Interviewer: What is the target?

Designer: FlgC from Alteromonadales, a rod protein of the flagellar basal body. The site is mostly helical, with nonpolar patches bordered by charged side chains.

Interviewer: The target sequence is: MAVTEVMNVSDYGMHYQKMRIDAATINIANANVIQPLSGNGFQALTVQLDNTLDSAMFDKDNVKMQTTNVADRKVFQPDHPAADTQGFVHYANVDVAEQMVILTEATRAYEANVKAFNAQMSINSKALEIGK

The starting minibinder, 93 residues long, is: EKNNEPKEELAELMRDTMQRLLEIVEEREKKNDDDDDDDDDPYFTEEELAEFLEKWYEIGVEVVDENGVKDPELKEILEEFKEVLEEFKRRRQ

This is the structural model for those sequences.
């Protein structure tokens, strides 16, 4: 396949932004989930980009999804089946408005990379038709 | 083979995301104006939701128009989004 720098950069960008979309979507879907008292409940996801620029340019393995350490939110609901011995229910603490912003910006960035990738693919395809 | 075309993946992501956004709207609309107390955990303000939905509608239209996506399910979800947006705008007036 004809692999140009534009297509490599765009493909890497699509992967990065898709991971951000996936993380934000999962976080939103799990917003305000009641947490187990053991502390092994849902923790919001974030995408980390390893910025070791000189060793693995456009290496998708440099993009990682990791959990965050966000403290649960406690609500006094002593009659709730999930209440702890002090009467508090523990909820997942996801900032939904922040995740929605991330989701929107990641999706726009993903689209931009798709457009760049498709434009280069069209140029490559036309060159093959004309040249041979 | 062509199942992994970048624009087809984009259309699938848009469908899934917009469907989740419609679910969030539905959850918010279930709340009574007189809940049991004020300890509710709203996702965001009505103004924030309206702005967010409008941005997503614009992205969805761009995906269909500018990327040449031929996805009838996405077009159907876009129409649902438009109806929800028009309802929100009427209520804010």
């Amino acid at each position: 396949m004809a692999v140009t720098e534009v297509m490599n950069v765009s493909d890497y960008g699509m992967h990065y932004q898709k991971m951000r979309i996936d993380a934000a979507t999962i976080n939103i879907a799990n917003a305000n989930v009641i947490q187990p008292l053991s502390g092994n409940g849902f923790q919001a996801l974030t995408v980390q980009l390893d910025n070791t620029l000189d060793s693995a340019m456009f290496d998708k393995d440099n993009v990682k999804m990791q959990t965050t350490n966000v403290a649960d939110r406690k609500v006094f609901q002593p009659d709730h089946p999930a209440a702890d011995t002090q009467g508090f229910v523990h909820y997942a603490n996801v900032d939904v408005a922040e995740q929605m912003v991330i989701l929107t910006e990641a999706t726009r960035a993903y689209e931009a990379n798709v457009k760049a990738f498709n434009a280069q693919m069209s140029i490559n395809s036309k060159a093959l038709e004309i040249g041979k | 083979e062509k199942n992994n075309e970048p624009k087809e993946e984009l259309a699938e992501l848009m469908r899934d995301t917009m469907q989740r956004l419609l679910e969030i709207v539905e959850e918010r609309e279930k709340k009574n104006d007189d809940d049991d107390d004020d300890d509710d955990d709203p996702y965001f303000t009505e103004e924030e939701l309206a702005e967010f939905l409008e941005k997503w509608y614009e992205i969805g239209v761009e995906v269909v128009d500018e990327n040449g996506v031929k996805d009838p399910e996405l077009k159907e979800i876009l129409e649902e989004f438009k109806e929800v947006l028009e309802e929100f705008k009427r209520r804010r007036q």

How should I read the results?

Designer: Every structure and binding outcome here is computed, and none is measured. Each variant is compared with the working design, the best so far. Edits are always in the binder.

Interviewer: What does Asp39→Asn do?

Designer: This loop aspartate has no lasting target contact. Predicted affinity is essentially unchanged, so Asp39 stays. Asparagine only grazes the target's Gln77 and Tyr91, suggesting a peripheral position.

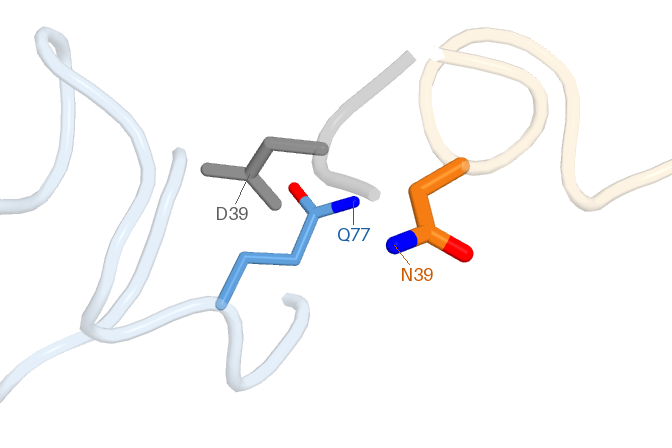
Asp39→Asn near target Gln77, with the old binder overlaid on the new pose, the old side chain gray, the new orange and target residues blue. The close-ups each come from a single predicted structure, whose polar contacts are dashed; the text goes by what most predictions agree on, which may be fewer bonds.

Interviewer: And Tyr43→Phe, in the same loop?

Designer: Tyrosine rests against target Ala31 and Val96. The edit is computed to be neutral and is not kept. Phenylalanine retains both contacts and adds target Arg73, so the hydroxyl seems dispensable.

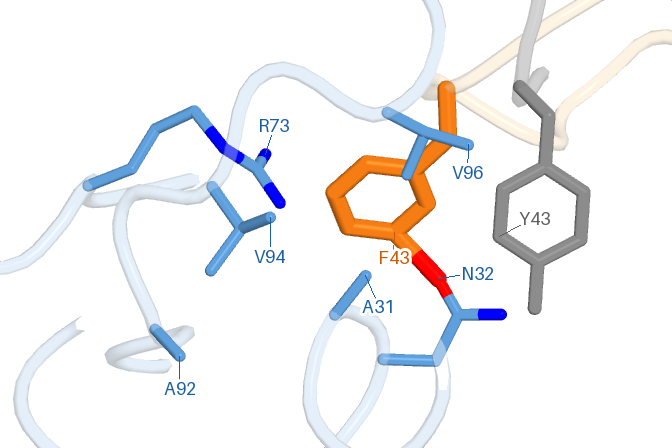
Tyr43→Phe with target Ala31, Arg73 and Val96.

Interviewer: What about Asp16→Arg, in helix 1?

Designer: Asp16 makes no consistent target contact. Predicted binding holds level, and the working design stands. Arginine forms a salt bridge with target Asp22, perhaps too exposed to water to add much.

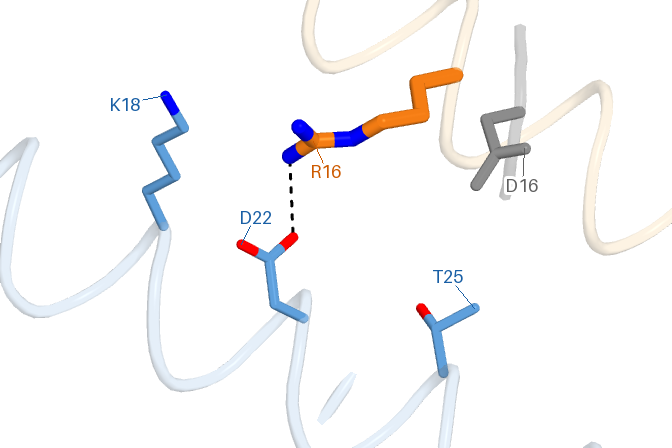
Asp16→Arg with target Lys18, Asp22 and Thr25.

Interviewer: How does Ile59→Asp fare?

Designer: Ile59, in helix 2, lies against target Arg108. The edit is predicted to diminish binding and is dropped. No reliable pose emerges, but the position probably needs nonpolar packing along arginine's stem more than an opposite charge.

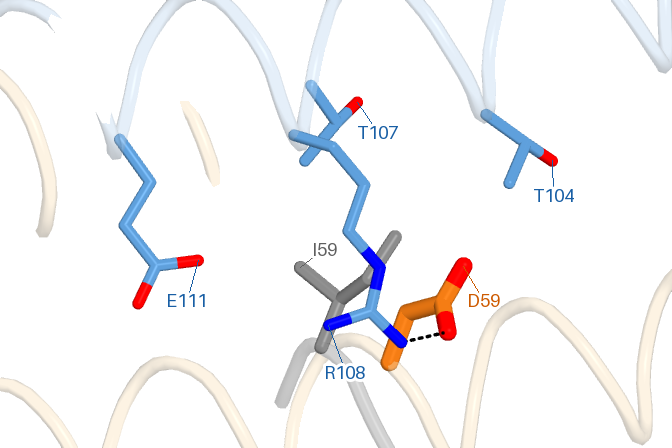
Ile59→Asp with target Thr107, Arg108 and Glu111.

Interviewer: And Leu10→Ile?

Designer: Leu10, in helix 1, contacts target Tyr110 and Glu111. Predicted affinity decreases, so leucine stays. The variant's placement is uncertain, though branching nearer the backbone may spoil the fit.

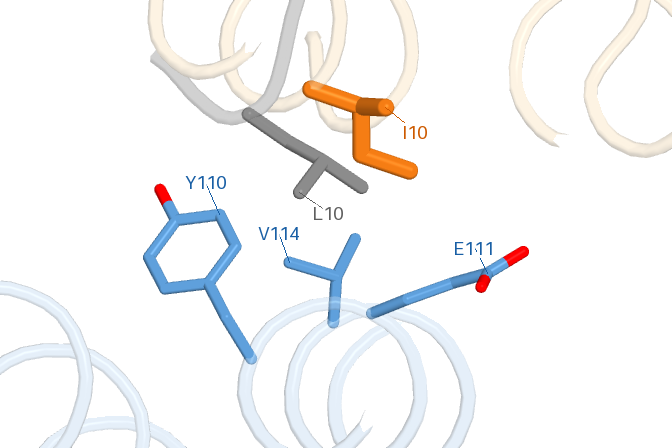
Leu10→Ile with target Tyr110, Glu111 and Val114.

Interviewer: What happens with Met14→Asn/Thr17→Leu/Phe52→Thr?

Designer: The binder's Met14 brushes target Thr107, while Thr17 meets target Leu103 and Phe52 meets target Met100. The set is computed to be unfavorable and is discarded. There is no trustworthy pose; lost nonpolar surface could matter, but no edit can be singled out.

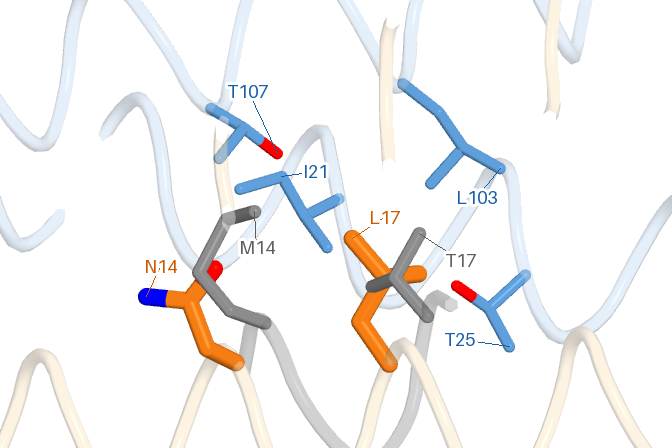
Thr17→Leu/Met14→Asn with target Ile21, Thr25, Leu103 and Thr107.

Interviewer: What about Ile24→Trp/Pro42→Asn?

Designer: Ile24, in helix 1, touches target Ile28, and Pro42, in the loop, has no steady partner. The pair is predicted to boost binding and joins the working design. Tryptophan spans target Ile28, Val96 and Met100 and hydrogen-bonds to the backbone of Ile28. Asn42 remains unengaged, so the large ring is the likelier cause, though it is not tried alone.

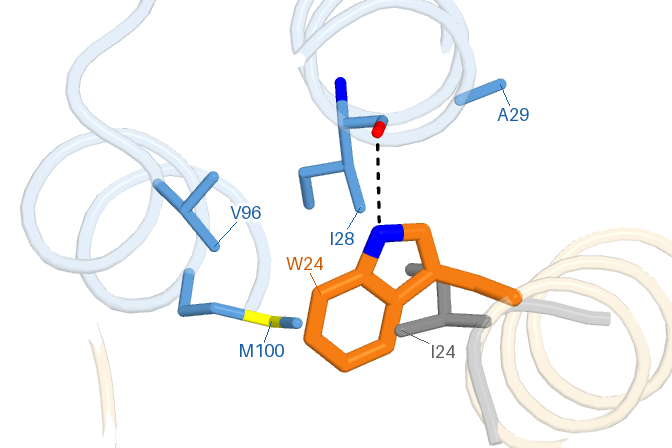
Ile24→Trp with target Ile28, Val96 and Met100, the old binder overlaid on the new pose.

Interviewer: And Pro6→Leu/Leu13→Ser?

Designer: In helix 1, Pro6 sits against the target's Met14, Val114 and Phe117, and Leu13 against its Ile21 and Tyr110. Predicted affinity decreases sharply, and neither edit is kept. No dependable pose results. Serine may leave a nonpolar patch uncovered, but Leu6 could also contribute.

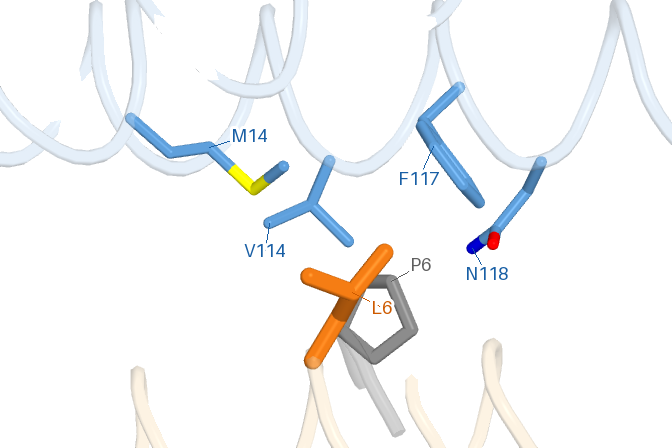
Pro6→Leu with target Met14, Val114, Phe117 and Asn118.

Interviewer: What does Glu9→Lys do?

Designer: Glu9 only skims target Tyr110. The edit is computed to be strongly unfavorable, so glutamate stays. The pose is unreliable, and that faint contact does not explain the loss. Repulsion from target Lys18 is one possibility.

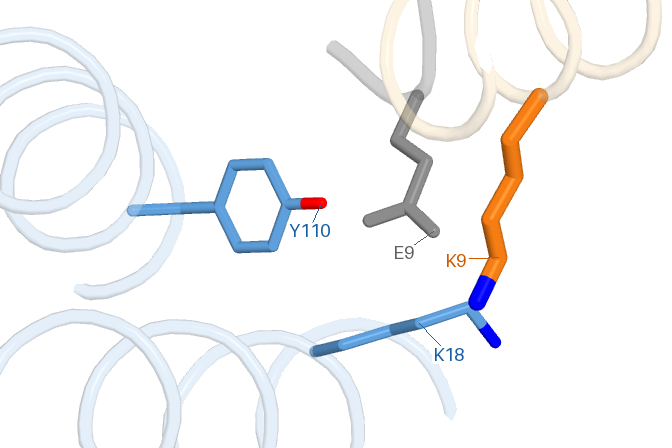
Glu9→Lys with target Lys18 and Tyr110, the variant overlaid on the earlier pose.

Interviewer: And Pro6→Asn?

Designer: Proline still contacts the target's Met14, Val114 and Phe117. Predicted affinity increases, and Asn6 is carried forward. It keeps the Phe117 contact and hydrogen-bonds to target Asn118, while binder Glu62 gains a salt bridge with target Arg108. A small polar group may suit this edge of the site.

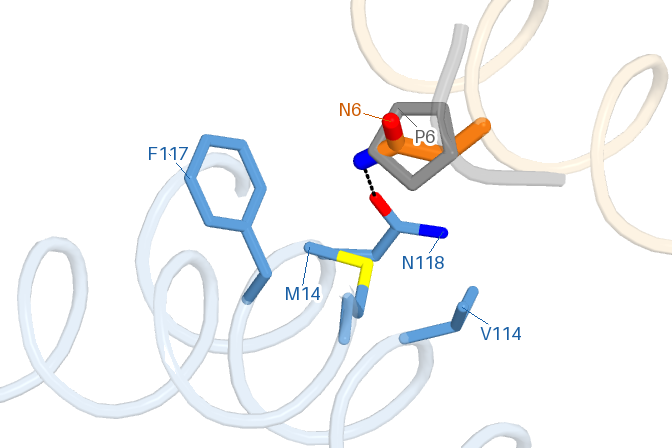
Pro6→Asn with target Met14, Val114, Phe117 and Asn118.

Interviewer: How about Asn3→Pro/Trp56→Ile/Leu85→Ile?

Designer: Asn3 touches target Asn118. Trp56, in helix 2, covers target Leu103, Thr104 and Thr107, hydrogen-bonding to Thr104. Leu85, in helix 3, has no regular target contact. Together the edits are predicted to boost binding greatly, and all are kept.

Pro3 reaches target Met121, Ile56 only brushes tryptophan's former partners, and Ile85 remains unengaged. The binder's Leu10, Met14 and Phe52 gain contacts with target Val114, Thr107 and Leu103, respectively. Removing bulk may let the helices settle better, but the credit cannot be divided.

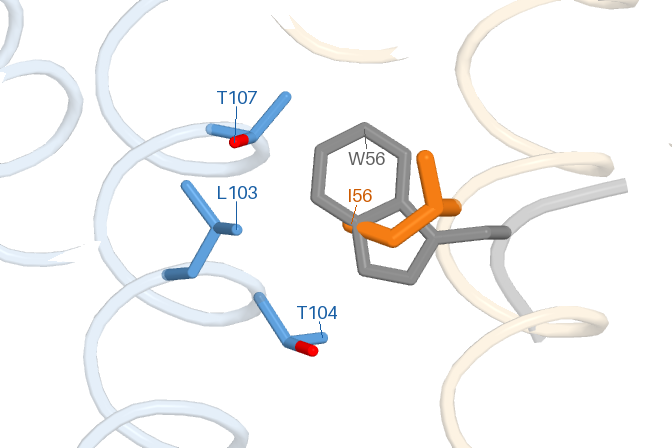
Trp56→Ile with target Leu103, Thr104 and Thr107.

Interviewer: What of Leu10→Arg/Asp40→Glu/Phe44→Tyr?

Designer: Leu10 now meets target Tyr110, Glu111 and Val114. In the loop, Asp40 has no stable partner and Phe44 lies on target Val96 and Met100. The combination is computed to be unfavorable and is set aside. Arg10 forms a salt bridge with Glu111, Glu40 stays free and Tyr44 keeps both contacts, but binder Glu62 loses its bridge to target Arg108. Polar groups on nonpolar patches may cost more than they return.

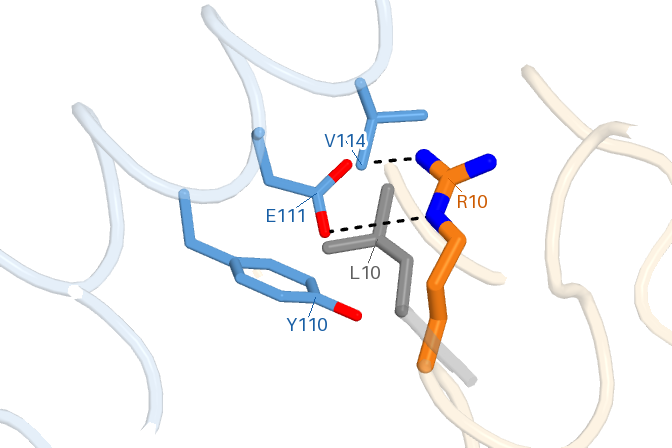
Leu10→Arg with target Tyr110, Glu111 and Val114.

Interviewer: And Pro3→Phe/Glu48→Lys/Phe52→Tyr?

Designer: Pro3 touches target Met121. In helix 2, Glu48 grazes target Met100, and Phe52 contacts Met100 and Leu103. Predicted affinity decreases, so the working design stands. Phe3 adds target Asn118, Lys48 has no lasting contact, and Tyr52 trades Leu103 for target Val101. That shift may weaken central packing, though it is not isolated.

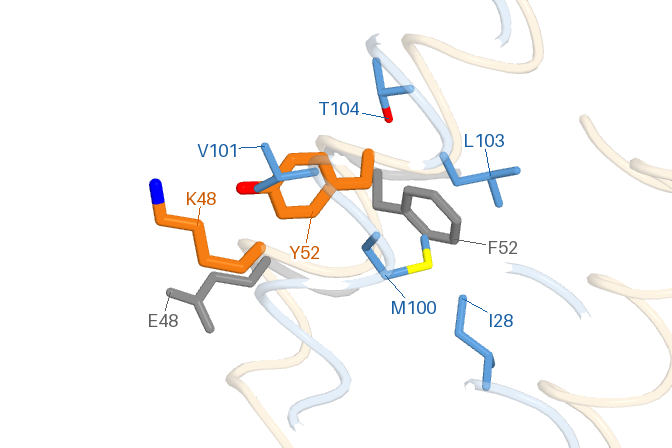
Phe52→Tyr/Glu48→Lys with target Met100, Val101 and Leu103.

Interviewer: What does Glu9→His/Glu62→Ile/Asn67→Asp do?

Designer: Glu9 skims target Tyr110. In helix 2, Glu62 pairs with target Arg108 near the like-charged Glu111, and Asn67 lightly touches target Glu111 and Lys115. The set is predicted to diminish binding severely and is dropped. No credible pose emerges. Losing the salt bridge could contribute, as could replacing Glu9 again.

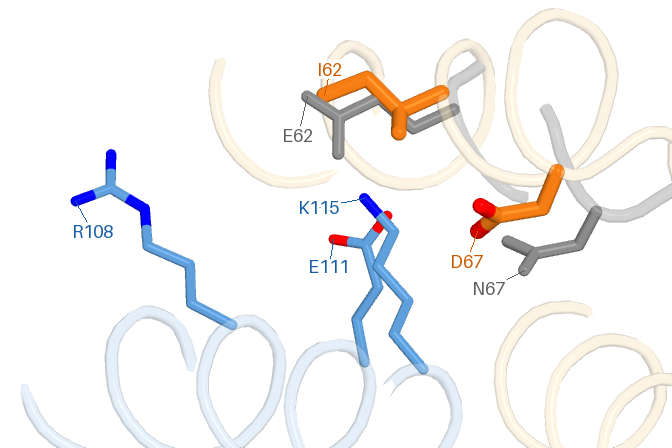
Glu62→Ile/Asn67→Asp with target Arg108, Glu111 and Lys115.

Interviewer: And Asp40→Glu/Ile59→Val?

Designer: Asp40 lacks a steady partner, while Ile59 presses against target Thr107 and Arg108. The pair is computed to be highly unfavorable and is not kept. The pose is uncertain. Valine, like aspartate earlier, may offer too little nonpolar reach, although Glu40 cannot be excluded.

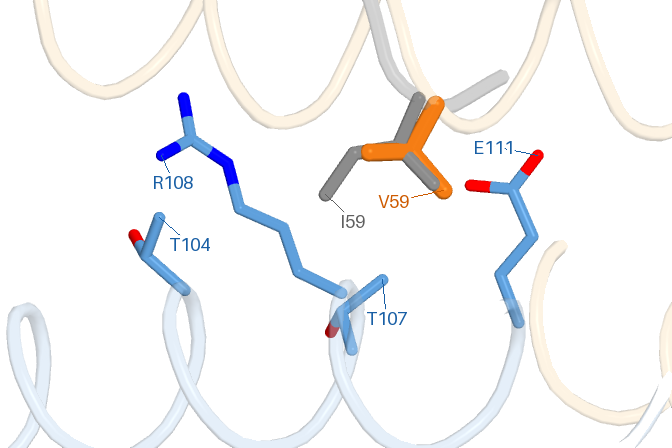
Ile59→Val with target Thr104, Thr107, Arg108 and Glu111.

Interviewer: How does Asn67→Glu fare?

Designer: Asn67 makes only glancing contact with target Glu111 and Lys115. The edit is predicted to boost binding and enters the working design. Glutamate lies against Lys115, where its length and opposite charge may outweigh repulsion from nearby Glu111.

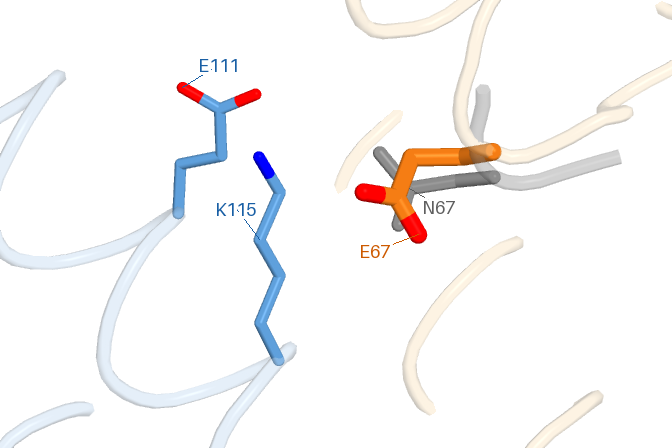
Asn67→Glu with target Glu111 and Lys115.

Interviewer: And Arg20→Val/Lys55→Glu?

Designer: Arg20, in helix 1, touches target Thr25, and Lys55, in helix 2, touches target Thr104. Predicted affinity decreases, and both edits are dropped. The two contacts persist and Glu55 adds a salt bridge to target Arg108, while binder Ile56 loses Thr104. These changes do not clearly explain the result.

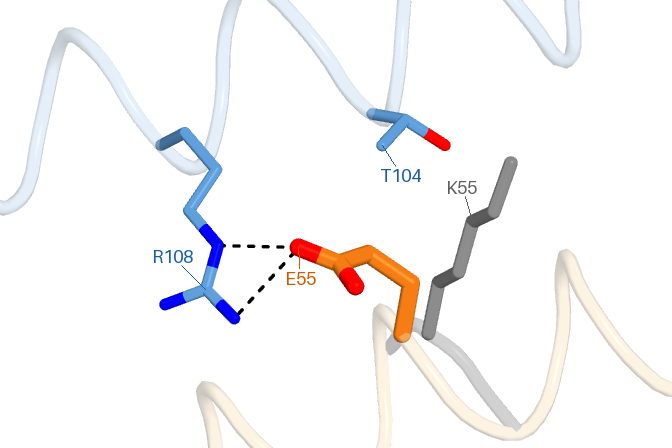
Lys55→Glu with target Thr104 and Arg108.

Interviewer: Which design is best overall?

Designer: The one carrying Asn3→Pro/Pro6→Asn/Ile24→Trp/Pro42→Asn/Trp56→Ile/Asn67→Glu/Leu85→Ile. Its predicted affinity is far above the start's, with a confidently modelled interface, although Asn6 now contacts target Met14 in place of Phe117 and Asn118.

Its sequence is: EKPNENKEELAELMRDTMQRLLEWVEEREKKNDDDDDDDDDNYFTEEELAEFLEKIYEIGVEVVDEEGVKDPELKEILEEFKEVIEEFKRRRQ

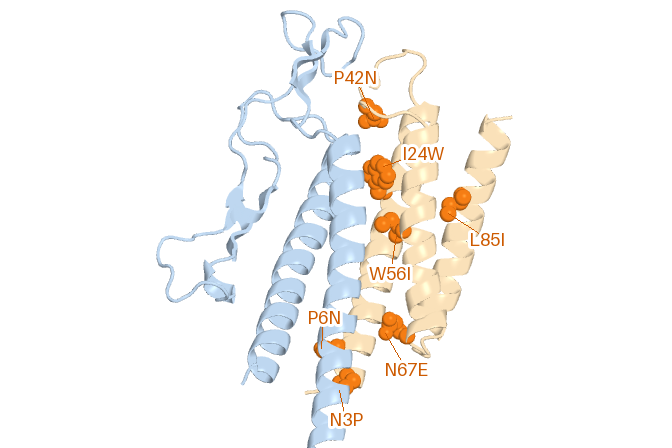
The final complex, with the target pale blue, the binder pale orange and side chains that differ from the start as orange spheres.

Interviewer: What does this target want from a binder?

Designer: The predictions favor well-fitted nonpolar packing. Binder Trp24, Phe44 and Phe52 share target Met100, with Trp24 also hydrogen-bonding to the backbone of target Ile28. The binder's Leu10 and Leu13 cover target Tyr110, and its Ile59 lies along target Thr107 and Arg108. Smaller is plausibly better at binder position 56.

At the edges, the predictions favor Pro3, a small polar residue at 6, and glutamates at 9, 62 and 67, the last two facing target Arg108 and Lys115. They argue against shortening Ile59, swapping out Leu10 or reversing the charge at Glu9. An extra salt bridge is no guarantee: the variants adding one at binder position 10, 16 or 55 bring no predicted gain.